User: The target is ribosome hibernation promoting factor from Verrucomicrobiota, possibly just one domain: MKLILSTHNVTLTKAIEEHIVAKIEKLEHFDQRVVDARVTLEHDHTRVPEKQFSCSMRLGVRGPDLFAKDIESDLYAAIDAVTKKIEQQIRKRHNKFKTTKHKVASKLKTARRAKDASEE

The starting design is a 76-residue minibinder: NPAEEARDRRARRLARRLRRHVRRVRRGADVPGNLRAILPIVREMLAAGQFPSLRIWRIYLAGWSVLEEAGIPVNV

This is the structural model for those sequences.
Amino acid sequence: MKLILSTHNVTLTKAIEEHIVAKIEKLEHFDQRVVDARVTLEHDHTRVPEKQFSCSMRLGVRGPDLFAKDIESDLYAAIDAVTKKIEQQIRKRHNKFKTTKHKVASKLKTARRAKDASEE
Amino acid sequence: NPAEEARDRRARRLARRLRRHVRRVRRGADVPGNLRAILPIVREMLAAGQFPSLRIWRIYLAGWSVLEEAGIPVNV
């Protein structure tokens, strides 16, 4: 998996990079099919203090990309919030895929039972 | 396009240099020296818009921490 990190008015520090890598590793653990992650960090000094830091994240996965954005008073808070939003999307897609497979299996069992009954 | 070809050649050279140092770190050969060499290579790749794998990011950041703990200046 590739990590693409872009910034606007944010000076990258080792601590910021470590935090992002740790969050992306966590997401990769939830979904081994992640191809890449694009993270954009922004600091907008013109906004109120509660809304000066933004993080957006796009995960290239099997199927449609996952995307989330969050704005907070603190950069780490924005990264954490976006990570949680992406985690929720991964879990939702996983449950949707699992439910679809179950529905197909259930339909096949029902059709088989109906066939067996008619042959009786 | 000569400019695109030059960028591609540079990107390939950086990737080869990086792989050489990463391989040596994995074998335990001169780990501090090779970690020190990896940092500026990754920095140059990032500056050129050449983004490495997550594994390389981990080695880069772990190497940065090791060098700082040893009191070795991180030059990029």

How does it sit on the target?

Reply: Every structure and binding effect I describe is computed, not measured. A binder loop lies along a target strand, with F51 against target K2, I4 and L5, and P52 making a backbone hydrogen bond with L3. From binder helix 3, L54 and W57 reach between that strand and a target helix, touching L3 and V21. Binder L61 rests on target E17, E18 and V21, R58 forms a salt bridge with target E25, and W64, S65 and E68 gather around target K14.

User: Binder R43, in helix 2, grazes target E17. Does R43Y make the association less stable?

Reply: Yes, it is predicted to become less stable. No reliable pose emerges, but losing a positive charge near an acidic residue may be the cost. The starting design remains the parent sequence, the best so far, on which each candidate is built.

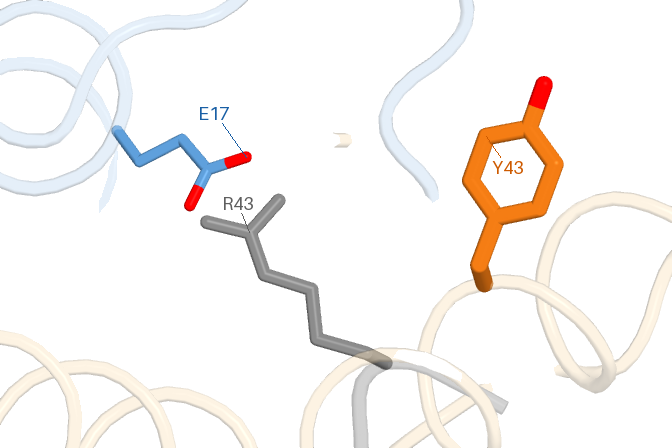
R43Y near target E17, with the old side chain gray, the new one orange and target residues blue. Dashes in these pictures mark polar contacts in a single prediction; the discussion ignores those that don't recur across predictions.

User: Binder N1 has no lasting target contact, while F51 covers target K2, I4 and L5. Is the candidate with loop mutations N1H and F51L predicted to be the better binder?

Reply: No, predicted far worse, with its placement uncertain. Leucine may cover the strand less well than an aromatic ring, though the two mutations cannot be separated.

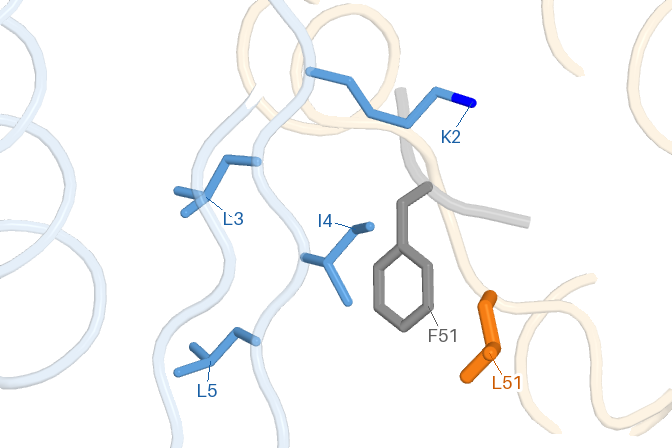
F51L laid onto the earlier design's pose, with target K2, L3, I4 and L5.

User: Binder loop residue A48 makes no steady contact. Might A48N be expected to bind more poorly?

Reply: No, it is expected to bind better, and A48N enters the parent sequence. The asparagine makes no steady contact either, so contacts do not explain the gain.

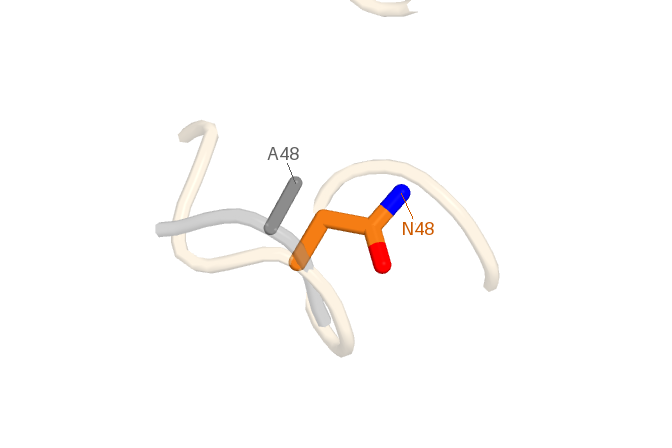
A48N, with no target residue close enough to draw.

User: Binder E68, in helix 3, forms a salt bridge with target K14. Report the expected outcome of E68N relative to the parent sequence.

Reply: Predicted binding is greatly impaired, and there is no dependable pose. Asparagine is shorter and neutral, so losing the charge pairing probably contributes.

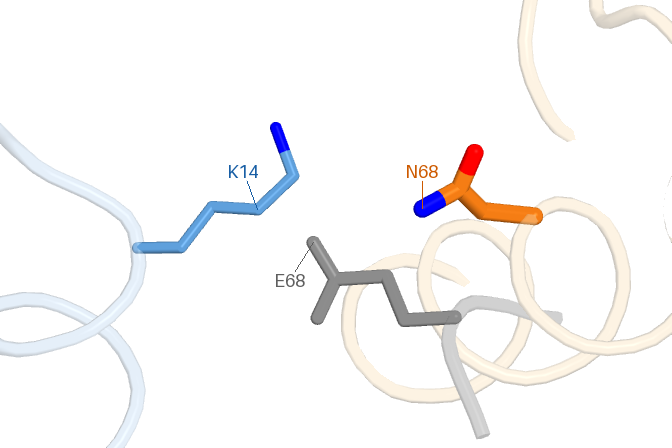
E68N beside target K14.

User: Does E68W, replacing that same partner of K14, make the association less stable?

Reply: Yes, far less stable in the prediction. Its placement is unresolved, but a bulky ring apparently cannot substitute for the carboxylate.

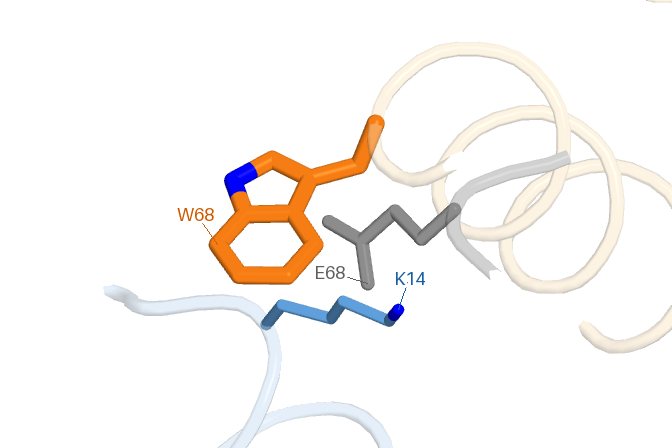
E68W beside target K14.

User: F51A and E68K together alter the binder's ring on the target strand and its salt bridge to K14. Is this candidate predicted to be the better binder?

Reply: No, predicted worse. A51 still touches target K2 and I4 but loses L5, and K68 finds no steady partner. Binder S65 loses its hydrogen bonds to target K14 and E18, Y60 switches its bond from target E17 to K14, and R43 comes near the like-charged K14. Binder P52 gains a backbone bond with target L3.

Reduced packing and charge repulsion could both matter. Yet the setback is smaller than with E68N or E68W, so the missing salt bridge cannot alone explain the size of those losses.

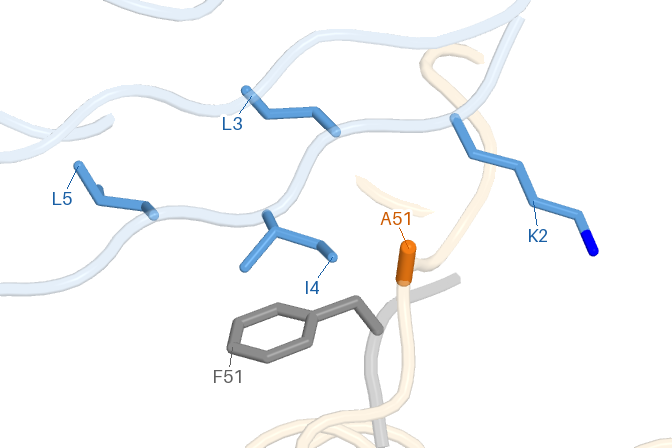
F51A with target K2, L3, I4 and L5.

User: Binder loop residue S53 only brushes target M1 and K2. Might S53L bind more poorly?

Reply: Yes, poorer binding is expected. Leucine makes the same marginal contacts. Binder P52 gains packing on target K2 and a backbone bond with L3, but F51 leaves target I4 and L5, and S65 loses its bond to E18. The larger side chain may shift the loop unfavorably.

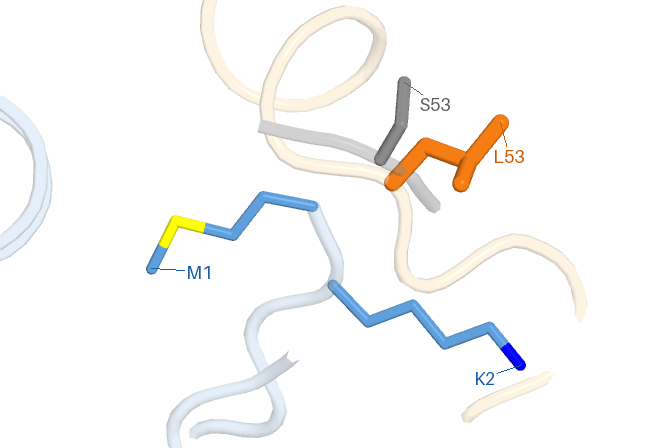
S53L near target M1 and K2.

User: In helix 3, binder R58 pairs with target E25, and L61 lies against E17, E18 and V21. What is the expected outcome of R58Q with L61M?

Reply: Binding is predicted to fall far below the parent sequence's, without a trustworthy pose. Glutamine removes a charge and methionine is more flexible than leucine, so either or both could be responsible.

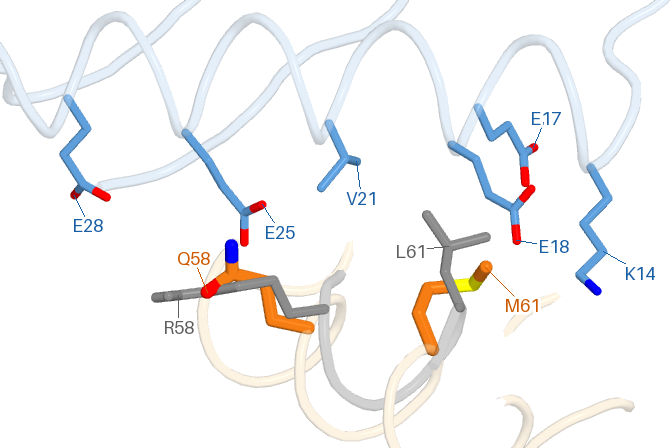
R58Q and L61M laid onto the earlier design's pose, with target K14, E17, E18, V21, E25 and E28.

User: Back at binder R43, on the fringe of target E17, does R43F destabilize the association?

Reply: Yes, the modelled association is much less stable, and its geometry is uncertain. Both aromatic replacements lose ground, suggesting that arginine's charge or flexibility suits this position.

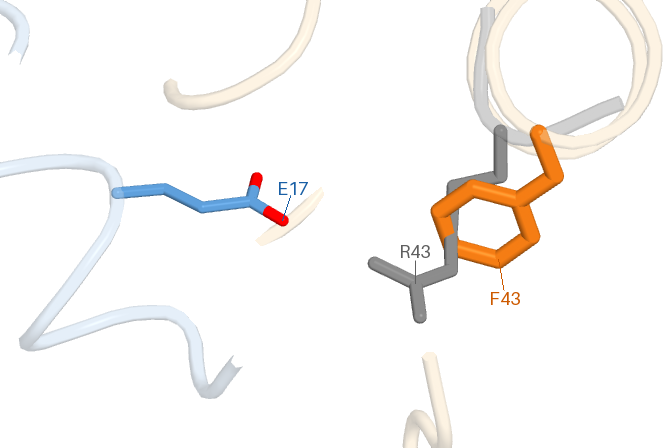
R43F near target E17.

User: Binder W64, in helix 3, leans on target K14. Is W64H predicted to be the better binder?

Reply: No, predicted much worse. There is no reliable pose, but histidine's smaller ring probably offers less surface to the hydrocarbon part of the lysine.

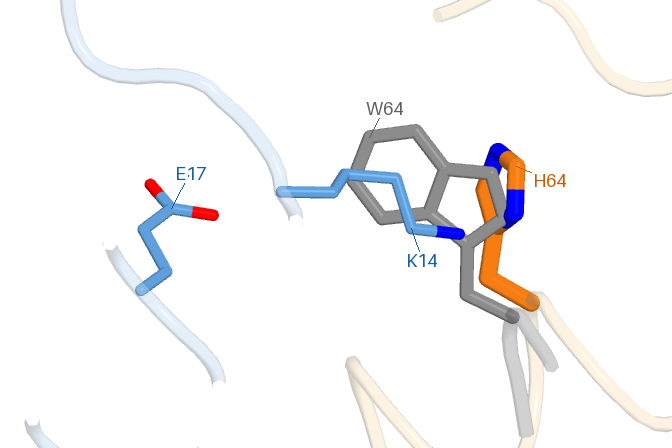
W64H with target K14 and E17.

User: Binder L46, in helix 2, just reaches target E17. Might L46F bind more poorly?

Reply: Yes, weaker binding is expected. Phenylalanine makes no lasting target contact. Its bulk might disturb the binder's own packing, but the contacts give no clear explanation.

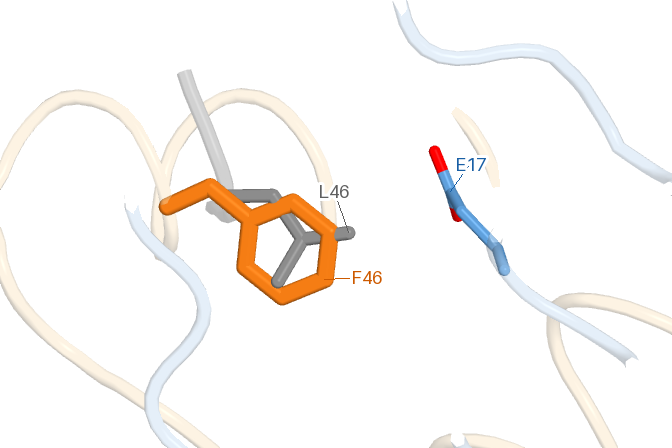
L46F near target E17.

User: Binder S53 skims target M1 and K2, and W64 rests on K14. Report the expected outcome of S53W with W64D.

Reply: Binding is expected to be severely impaired, and the binder cannot be placed with confidence. Losing the large ring at 64 would fit the W64H result, though bulk at 53 may also hurt.

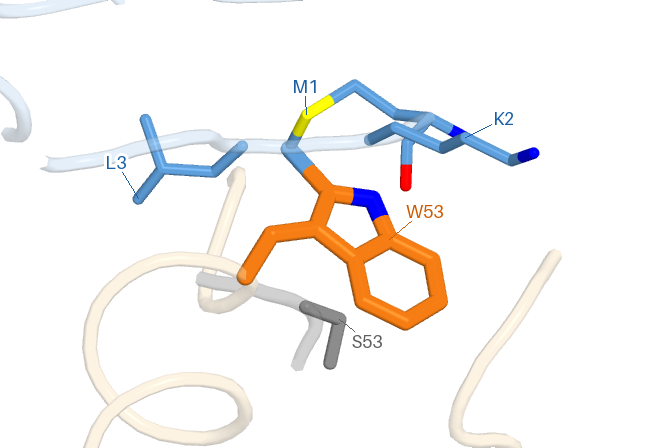
S53W with target M1, K2 and L3.

User: E68D shortens the binder side chain that pairs with target K14. Does it make the association less stable?

Reply: Yes, predicted stability drops sharply, with no settled pose. Aspartate keeps the negative charge, so glutamate's reach, or its greater preference for a helix, seems to matter too.

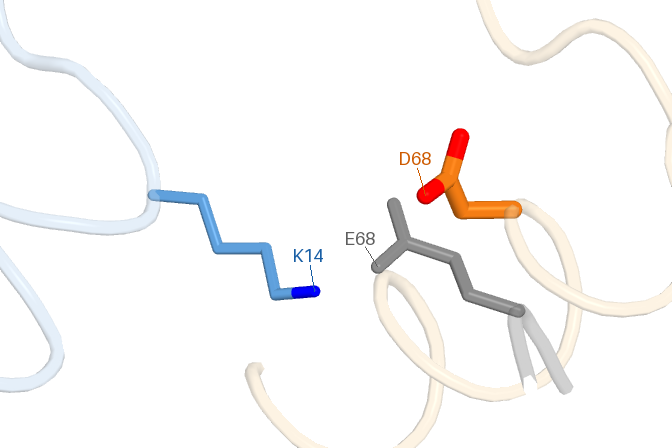
E68D beside target K14.

User: Binder W57, in helix 3, hydrogen-bonds to the backbone of target L3 and touches L3, L5, E17 and V21. Is W57N predicted to bind better?

Reply: No, predicted far worse. The arrangement is uncertain, but small, polar asparagine is unlikely to fill this largely hydrophobic space while reaching the backbone. The parent sequence still carries only A48N.

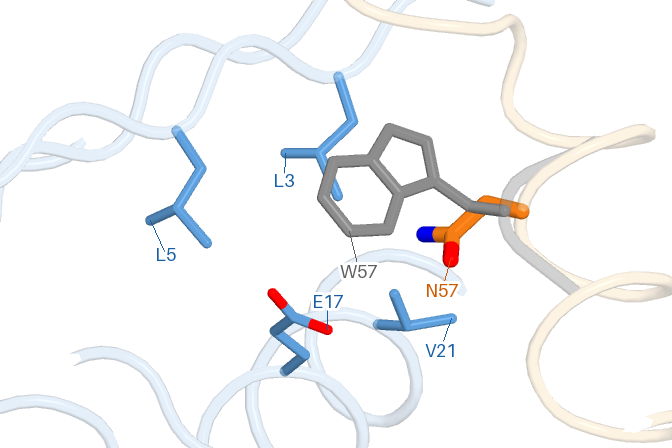
W57N laid onto the earlier design's pose, with target L3, L5, E17 and V21.

User: Binder loop residue G49 has no steady contact. L54, in helix 3, makes a backbone bond with target M1 and touches M1, L3, V21, I24 and E25. Might G49L with L54F bind more poorly?

Reply: No, it is expected to bind far better, and both mutations join the parent sequence. L49 makes a backbone hydrogen bond with target L5 and nestles against L5 and L12. F54 keeps the leucine's packing partners and adds target E28, but loses the bond to M1.

Binder E4 and D8 gain salt bridges to target K2, and Q50 meets I4. Meanwhile binder F51 leaves target I4 and L5, and W57 leaves E17. The loop seems to take a new grip on the strand, though this candidate alone cannot assign the credit.

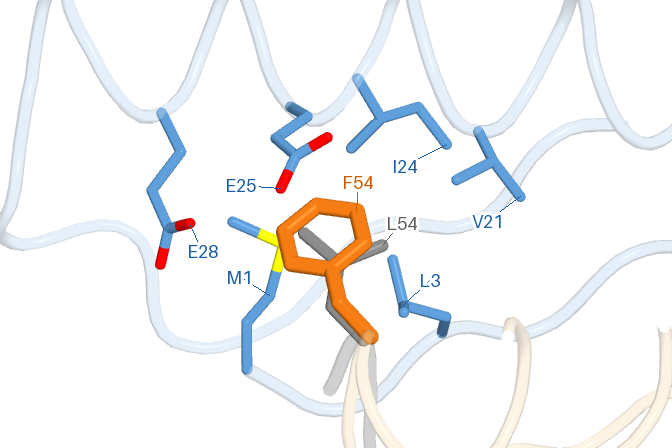
L54F with target M1, L3, V21, I24, E25 and E28.

User: Binder F54 now touches target M1, L3, V21, I24, E25 and E28. Report the expected outcome of reverting it with F54L.

Reply: Predicted binding improves, making this the parent sequence. L54 touches target M1, L3, I24 and E25, and binder L61 gains contact with V21. Leucine may simply fit better despite reaching fewer residues. The reversion also isolates G49L as the source of the preceding gain.

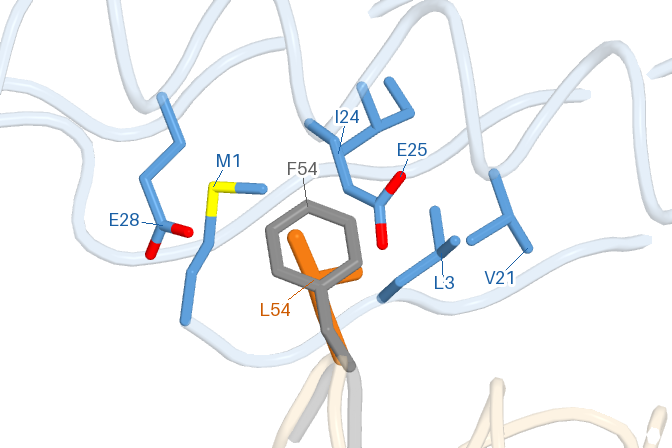
F54L with target M1, L3, V21, I24, E25 and E28.

User: Which design is best overall?

Reply: The one carrying A48N and G49L, which has a confidently modelled interface and is predicted to bind far better than the start: NPAEEARDRRARRLARRLRRHVRRVRRGADVPGNLRAILPIVREMLANLQFPSLRIWRIYLAGWSVLEEAGIPVNV

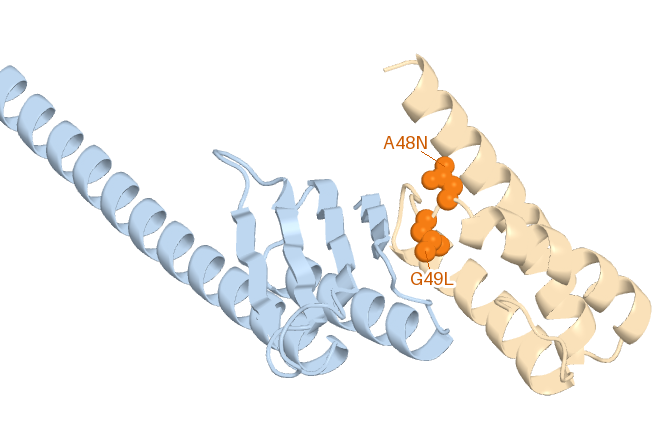
The final complex, with the target pale blue, the binder pale orange and the side chains of A48N and G49L as orange spheres.

User: What does this target want from a binder?

Reply: The predictions favor a loop that pairs with the target strand, with backbone bonds from binder L49 to target L5 and from F51 to L3. Leucine at 49 adds hydrophobic packing, acidic binder residues 4 and 8 meet target K2, and asparagine at 48 helps for unclear reasons.

Along helix 3, they favor leucine over phenylalanine at 54, tryptophan at 57 between the target's strand and helix, and tryptophan at 64 with glutamate at 68 around target K14. Binder F51, the positive R58 opposite target E25 and the hydrophobic L61 also look worth keeping, although they are only mutated in pairs.

They disfavor shrinking either tryptophan, replacing E68 even with aspartate, and putting aromatic rings at 43 or 46 or bulky hydrophobic side chains at 53, on the rim of the interface.